# Reading a Nanobody Interface on the Regulator SutR

## The target and its site

The target is SutR, a helix-turn-helix transcriptional regulator from Comamonadaceae; proteins of this family typically bind DNA. The chain modelled here may be a single domain of it.

Target (SutR): MNAFVEDFGVAVRQLREAHGWSQEQLAERSDLNRSYVGEVERGRVIPSIVTAHKLATALEINIVHLLSRCEQLGQSRLARRINLAAIAC

The binder is a nanobody, a single antibody domain that reaches its target mainly through three loops, CDR1, CDR2 and CDR3. Its residues are numbered straight along the chain, not by an antibody scheme.

Starting nanobody: QVQLVETGGGSVQAGDSLTLSCAASERTVTLFAMGWYRQVPGKEREPVAALDLLDGDTNYADSVEGRFTISRDNAKNTMYLRMSSLKPEDTAVYYCAAGYGGLRESDVDYWGQGTQVTVSS

Folding the sequences together gives this model.
């Protein structure tokens, strides 16, 4: 399981929910299959660069910002693990 | 294209409370984070509080934790900073900040013009 792919799925879901959209609405706006959008959000498929761009466009954000959100989610996971290790010492 | 407008600044006495507001002018842009910085003349701008708009996480500078509260109005594109137990060292120009990254100063995409807060002893 690739953690970045999971973080990408979480970022897409968070942004879709910020718009108040269903997965079907995001799929229509991105010209993607609804089932496929669900798989992306769950981290079960690795989207192509073109697919990531379609999702960013549909979500009305820059793809650079979408990917930046993925990195933020990953950094938060790493910070939590570091904090737990420090406490356990 | 996103304009941030701060209101609520002013002069108060130590121990008083004050609430700052920051309104974003356009709803068509989904922002990821909003927060507050402050600057005393001659010093670097420093972070005060941050709110992650996508997951609701908040963060505070150590110097204000327990005294300041950041929140937002879900019905309006407005963020608030409730400042309690104000001290003279809280005197500064307060800037609203927003963007698509974390709220490190280099990651801020939009800045407000600033509002003066003055706390007299």
């Amino acid at each position: 399981m690739n953690a970045f792919v999971e973080d990408f799925g979480v970022a897409v879901r968070q942004l879709r929910e910020a718009h108040g959209w269903s997965q079907e609405q995001l799929a229509e706006r991105s010209d993607l299959n609804r089932s496929y959008v669900g798989e992306v959000e769950r981290g079960r498929v690795i989207p192509s660069i073109v697919t990531a761009h379609k999702l960013a466009t549909a979500l009305e954000i820059n793809i650079v910002h979408l990917l930046s959100r993925c990195e933020q989610l990953g950094q938060s996971r790493l910070a939590r693990r570091i904090n737990l290790a420090a406490i356990a010492c | 294209q996103v304009q941030l407008v701060e209101t609520g600044g002013g002069s108060v006495q130590a121990g008083d409370s004050l609430t700052l507001s920051c309104a974003a002018s356009e709803r068509t842009v989904t922002l990821f984070a909003m927060g507050w910085y402050r600057q005393v003349p001659g010093k670097e701008r420093e972070p005060v509080a941050a709110l992650d708009l996508l997951d609701g996480d908040t963060n505070y500078a150590d110097s204000v934790e327990g005294r300041f509260t950041i929140s937002r109005d879900n019905a309006k594109n407005t963020m608030y900073l409730r400042m309690s137990s104000l001290k003279p060292e809280d005197t500064a120009v307060y800037y609203c900040a927003a963007g698509y990254g974390g709220l490190r100063e280099s990651d801020v995409d939009y800045w407000g013009q600033g509002t003066q807060v003055t706390v007299s002893s």

The starting design sat against target helices that present Gln14, Leu15, His65 and Arg69. In CDR1, binder Phe32 packed against Leu15, His65 and Arg69. In CDR2, Asp52 and Asp55 formed salt bridges with Arg69, while Leu54 lay against Gln14, Leu15 and Arg69. In CDR3, Tyr100 packed on His65.

Both the structures and the verdicts below were computed, not measured at the bench. Each trial altered the running best, the most favorably ranked design up to that point, and a variant replaced it only if it ranked higher.

## CDR1 and CDR3 around His65

Trial 1 combined F32Q/Y100L. Phe32 of CDR1 touched target Leu15, His65 and Arg69, and Tyr100 of CDR3 packed on His65. The double variant was far inferior to the running best by the score, and the starting design was kept. The model found no placement it could trust, so there are no new contacts to read. Both swaps removed an aromatic ring, which may be what the site missed, but the pair cannot be separated.

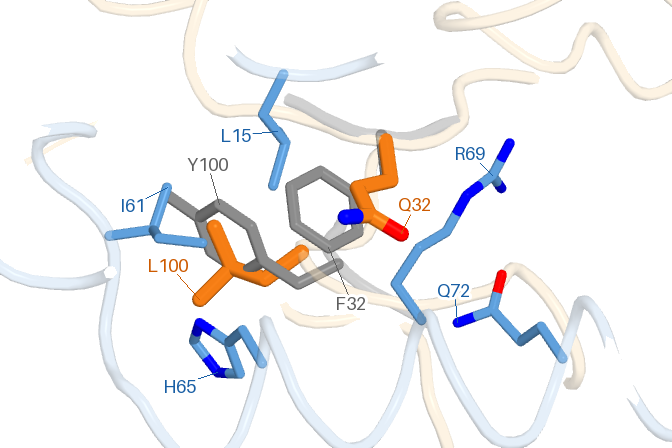
F32Q/Y100L laid onto the earlier design's pose, with old side chains gray, new ones orange and target residues Leu15, Ile61, His65, Arg69 and Gln72 blue. The close-ups each come from a single predicted structure, whose polar contacts are dashed; the text counts only contacts that most of the models share.

Trial 2 paired T28Y/F32I, both in CDR1. Thr28 had no lasting contact with the target; Phe32 still covered Leu15, His65 and Arg69. The variant was predicted to bind much worse, leaving the running best unchanged. Again the modelled placement was unreliable. Isoleucine is greasy but has no ring, so lost aromaticity is a possible reason, though T28Y may have contributed.

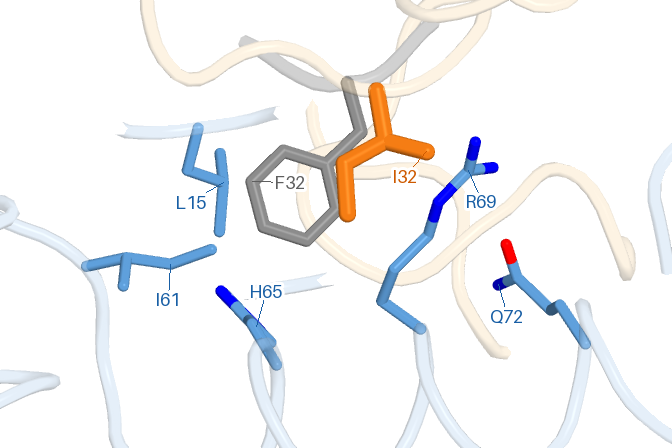
The F32I swap beside target residues Leu15, Ile61, His65, Arg69 and Gln72.

Trial 3 made one small change in CDR1, T30S. Thr30 had only grazed target His19 and Ile61. The swap was predicted to impair binding, and the running best stood. Ser30 now packed on Ile61, but the whole binder shifted in the model. The listed contacts do not explain the loss, since the new residue touched Ile61 more firmly than the old one had.

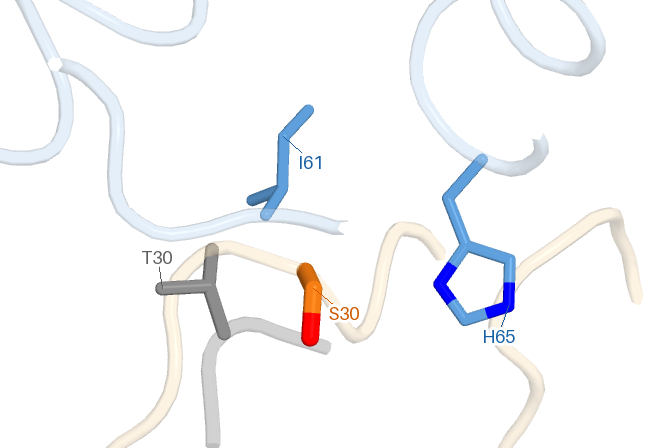
T30S, with the old binder laid onto the new pose, near target residues Ile61 and His65.

## Asp55 and the tip of CDR3

Trial 4 joined D55E/Y100M. Asp55 of CDR2 held a salt bridge with target Arg69, and Tyr100 packed on His65. Predicted affinity decreased sharply, and the running best was retained. No dependable pose emerged. Glutamate keeps the negative charge but is longer, while methionine lacks tyrosine's ring; either difference could matter, and this trial cannot say which did.

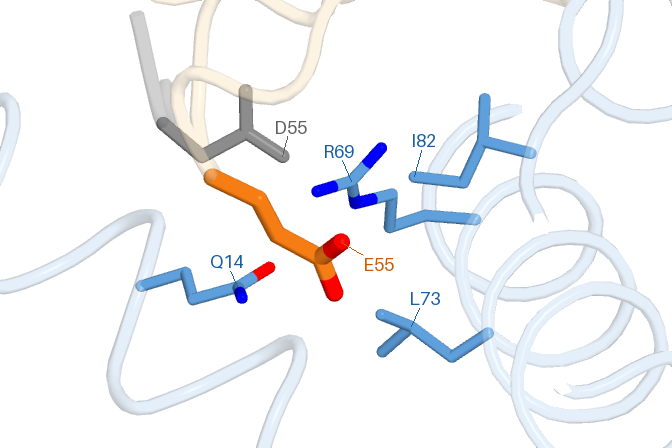
The D55E swap with target residues Gln14, Arg69, Leu73 and Ile82.

Trial 5 changed two neighboring glycines in CDR3, G101I/G102S. Each had made only slight contact with target Gln72. The variant was inferior by the score, so the running best was not replaced. Ile101 packed on His65 and Ser68, Ser102 found no stable partner, and the binder shifted, with Phe32 losing its contact with Leu15. Added packing at position 101 evidently did not secure a better prediction, and the contacts give no clear reason.

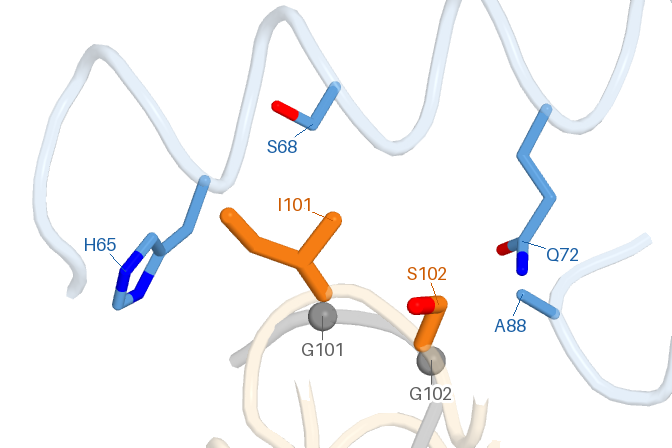
G101I/G102S with target residues His65, Ser68, Gln72 and Ala88.

Trial 6 coupled T30F/Y100A. Thr30 brushed His19 and Ile61 on the target, and Tyr100 packed on His65. This combination was predicted to destabilize the complex strongly, and the running best carried on. The model gave no trustworthy placement. Alanine is too small to replace tyrosine's packing, a plausible cause, although the bulky Phe30 may also have interfered.

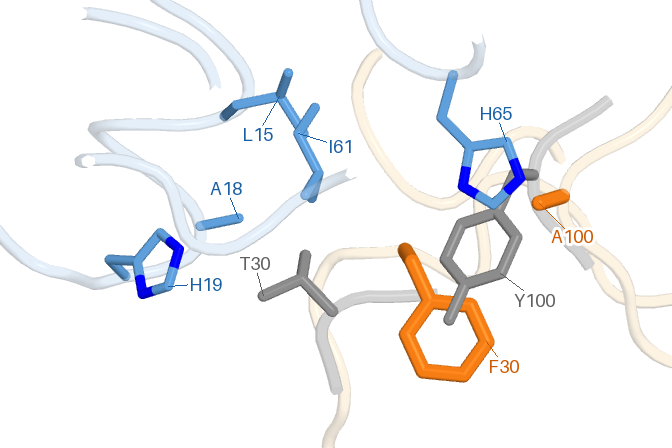
T30F/Y100A with target residues Leu15, Ala18, His19, Ile61 and His65.

Trial 7 returned to the two glycines with G101Y/G102I. In the running best, both still touched Gln72 only lightly. This time the variant was superior by the score and became the new running best. Tyr101 still made only slight contact with Gln72, and Ile102 had no steady contact. The gains lay elsewhere after the binder shifted: Val29 packed on Ala18 and Thr30 on Glu60, while Phe32 again lost Leu15. The improvement may therefore come from the new placement more than from direct contacts by the swapped residues; their separate shares are unknown.

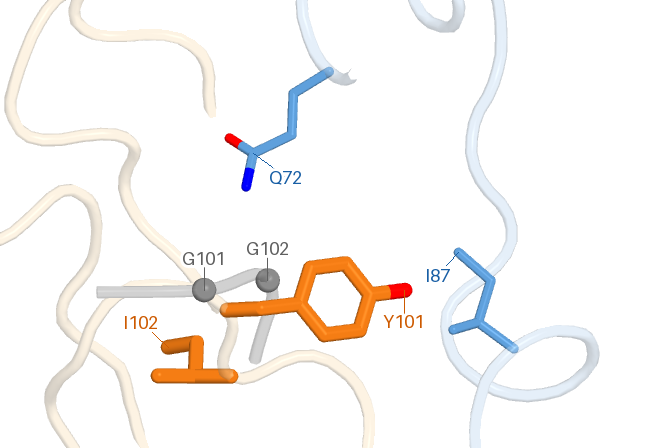
G101Y/G102I, with the old binder laid onto the new pose, near target residues Gln72 and Ile87.

Trial 8 tested F32T/Y100Q on this new design. Phe32 now packed on His65 and Arg69; Tyr100 packed on His65, and its backbone hydrogen-bonded to Gln72. The pair was predicted to bind far worse, and the running best remained. Its pose could not be modelled with confidence. Both aromatic rings were replaced by smaller or polar side chains, a likely but unseparated source of the loss.

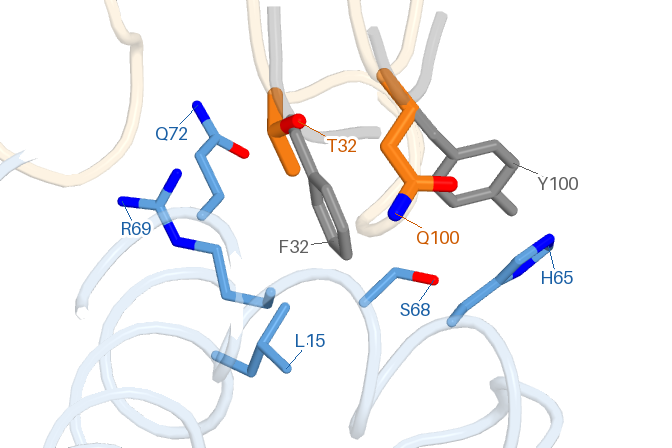
F32T/Y100Q with target residues Leu15, His65, Ser68, Arg69 and Gln72.

Trial 9 altered CDR3 again with Y101L/L103I. Tyr101 lightly touched Gln72, and Leu103 had no steady contact. Predicted affinity fell heavily, so neither swap was carried forward. Leu101 packed on Gln72, Ile103 still lacked a steady partner, and Thr30 lost Glu60. These modest changes do not account for so large a drop.

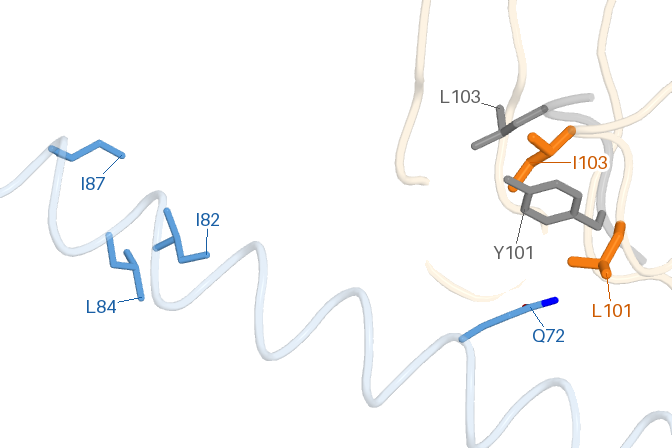
Y101L/L103I with target residues Gln72, Ile82, Leu84 and Ile87.

## The middle of CDR2

Trial 10 was the single swap L54R. Leu54 packed on target Gln14, Leu15 and Arg69. The variant was predicted to impair binding severely, and the running best was unchanged. The model no longer placed the binder reliably. A likely reason is that a charged side chain is a poor substitute for a greasy one beside Leu15.

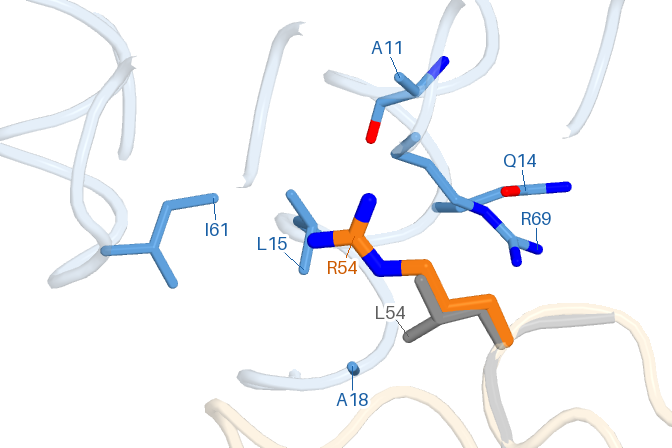
L54R laid onto the earlier design's pose, with target residues Ala11, Gln14, Leu15, Ala18, Ile61 and Arg69.

Trial 11 put the opposite charge in the same place, L54D, removing the same leucine contacts with Gln14, Leu15 and Arg69. By the score it was far inferior, and Leu54 stayed. Once more there was no reliable pose. Aspartate could in principle attract Arg69, so the result suggests that greasy packing matters more here than the sign of a charge.

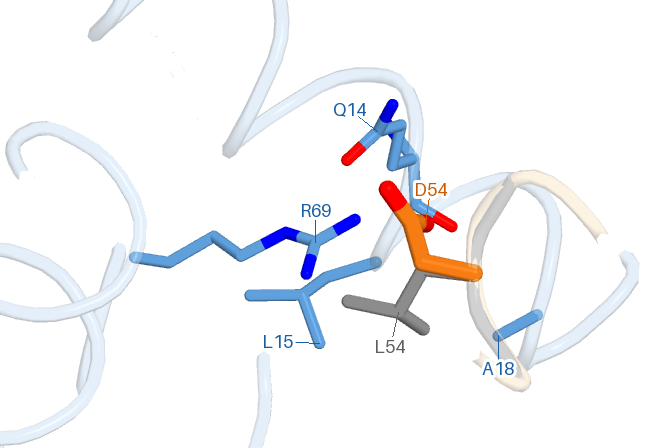
L54D laid onto the earlier design's pose, with target residues Gln14, Leu15, Ala18 and Arg69.

Trial 12 moved along CDR2 to N59D. Asn59 had no steady contact with the target. The swap was predicted to stabilize the complex, and it became the new running best. Asp59 packed on Arg81, formed a salt bridge with it, and hydrogen-bonded through its side chain to the backbone of Ile82. The binder also shifted: Asp52 and Asp55 gained salt bridges with Arg80, and Pro47 packed on Ile82, while Thr30 lost Glu60. A negative charge close to target arginines is the simplest explanation.

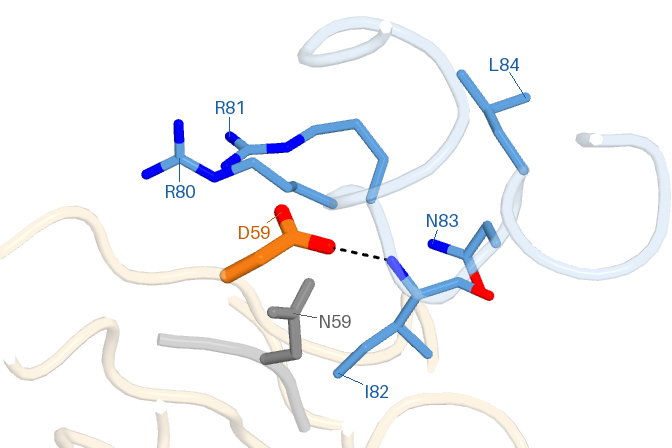
N59D with target residues Arg80, Arg81, Ile82, Asn83 and Leu84.

Trial 13 replaced one of those acids, D52T. Asp52 bridged Arg69 and Arg80. The variant was predicted to bind far worse, and the running best was kept. No confident placement survived. Threonine is uncharged and cannot form either salt bridge, which probably explains much of the damage.

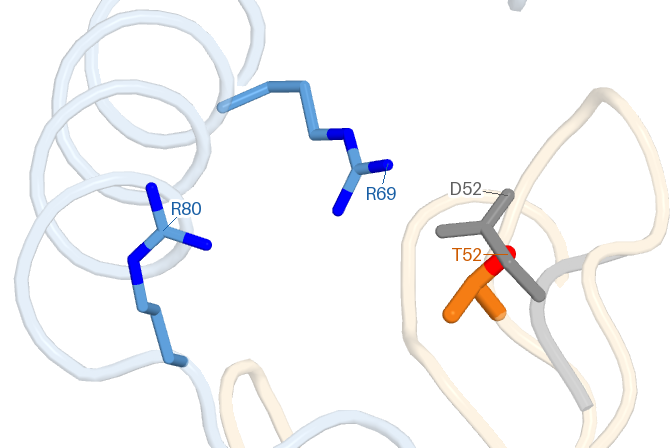
D52T with target residues Arg69 and Arg80.

## Fine changes across the three loops

Trial 14 isolated the CDR3 aromatic with Y100F. Tyr100 packed on His65, with its backbone bonded to Gln72. Predicted affinity was essentially unchanged, and the running best was not displaced. Phe100 kept both contacts. The ring, which the two residues share, seems to be enough here without tyrosine's hydroxyl.

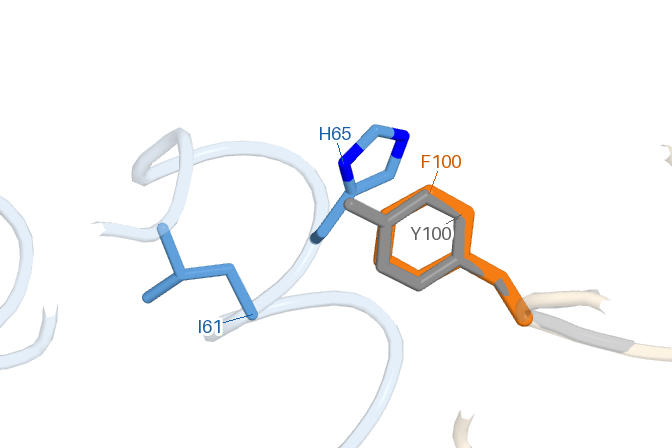
Y100F with target residues Ile61 and His65.

Trial 15 tested D55S. Asp55 made salt bridges with Arg69 and Arg80. The swap was predicted to destabilize the complex, and Asp55 was retained. Ser55 only grazed Gln14 and Arg69. The binder shifted, losing Asp52's bridge to Arg80, Asp57's bridge to Arg81 and Pro47's packing on Ile82, although Thr30 regained Glu60. Losing the negative charge is the likeliest cause.

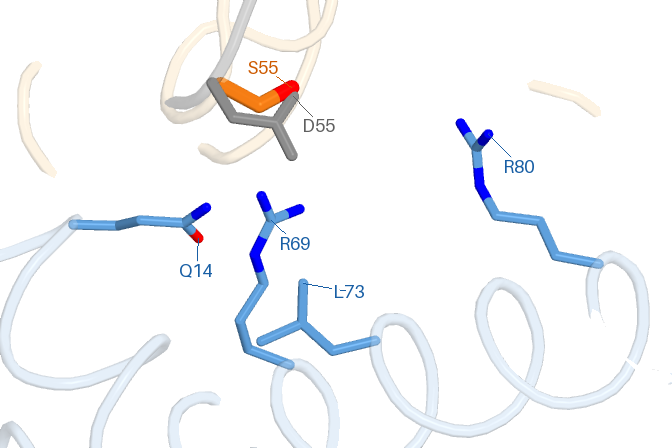
D55S with target residues Gln14, Arg69, Leu73 and Arg80.

Trial 16 enlarged a CDR1 side chain, V29F. Val29 packed on Ala18 and His19. By the score the variant was level with the running best, which therefore stayed. Phe29 kept His19 but not Ala18, and Thr30 gained Glu60. These exchanges may roughly offset each other.

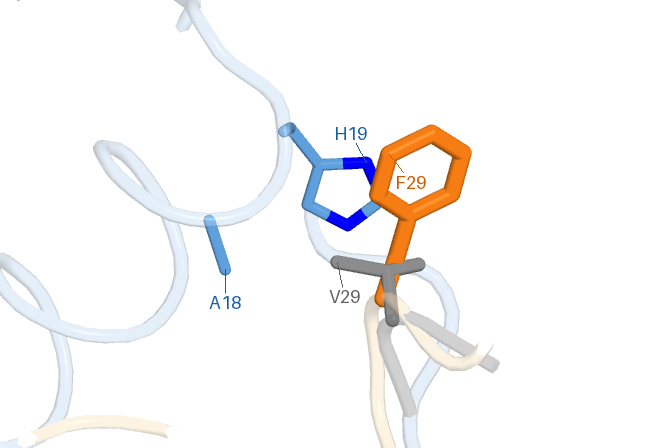
V29F with target residues Ala18 and His19.

Trial 17 tried D55Q, again replacing the acid that bridged Arg69 and Arg80. The variant was predicted to bind worse and was not adopted. Gln55 hydrogen-bonded to Gln14, but the shifted binder lost the same contacts of Pro47, Asp52 and Asp57 as with serine. A polar but neutral side chain apparently could not replace the charge.

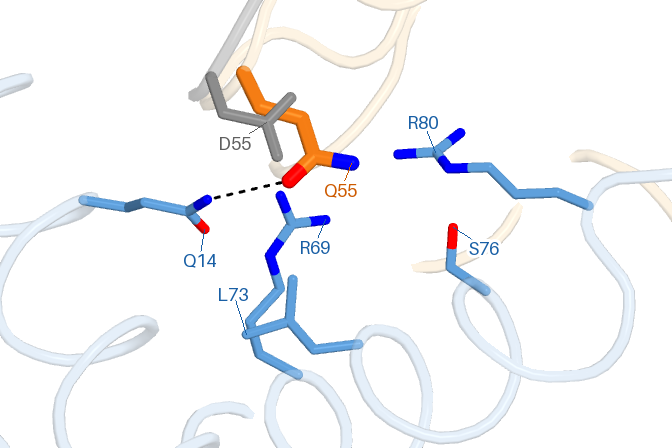
D55Q with target residues Gln14, Arg69, Leu73, Ser76 and Arg80.

## The complete design

The overall best was the design from trial 12, carrying G101Y/G102I and N59D. Its predicted affinity was far higher than that of the start, and its interface was modelled with confidence.

Final nanobody: QVQLVETGGGSVQAGDSLTLSCAASERTVTLFAMGWYRQVPGKEREPVAALDLLDGDTDYADSVEGRFTISRDNAKNTMYLRMSSLKPEDTAVYYCAAGYYILRESDVDYWGQGTQVTVSS

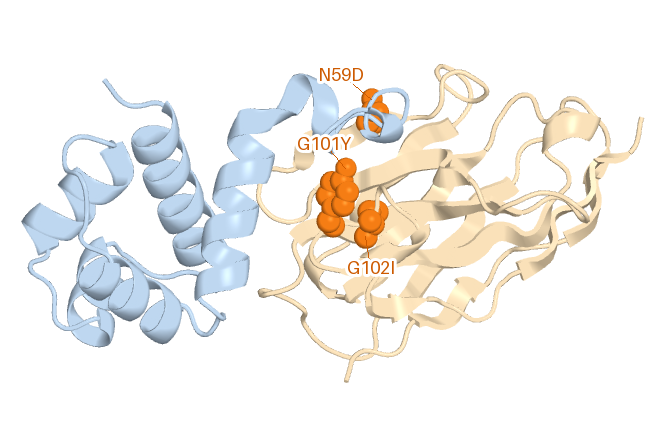
The whole final complex, with the target pale blue, the binder pale orange and the side chains that differ from the start shown as orange spheres.

## What this target wants from a binder

The predictions favor acids in CDR2 facing the target's arginines. Asp52 and Asp55 reach Arg69 and Arg80, Asp57 reaches Arg80 and Arg81, and Asp59 reaches Arg81. Neutral replacements at 52 and 55 ranked lower; glutamate at 55 was tried only alongside Y100M, so its own effect is unknown.

Between these acids, position 54 needs a greasy side chain against Leu15. Either charge there was predicted to be very harmful.

Around His65, the predictions favor an aromatic residue at 100, where tyrosine and phenylalanine ranked alike. Phenylalanine at 32 also looks worth keeping, but every change there came with another swap, so that lesson is less certain.

At 101 and 102, tyrosine with isoleucine helped as a pair, while isoleucine with serine did not. In the final model Tyr101 hydrogen-bonds to the backbone of Ala79, and Leu103 packs around Arg80, Arg81, Ile82 and Ala85. At the edge, position 29 tolerates valine or phenylalanine, but even the slight T30S swap was unfavorable.

The main things to avoid are neutralizing the CDR2 acids, placing charge at 54 and removing the ring at 100. A new contact is not proof of a better design: several variants gained one and still ranked lower.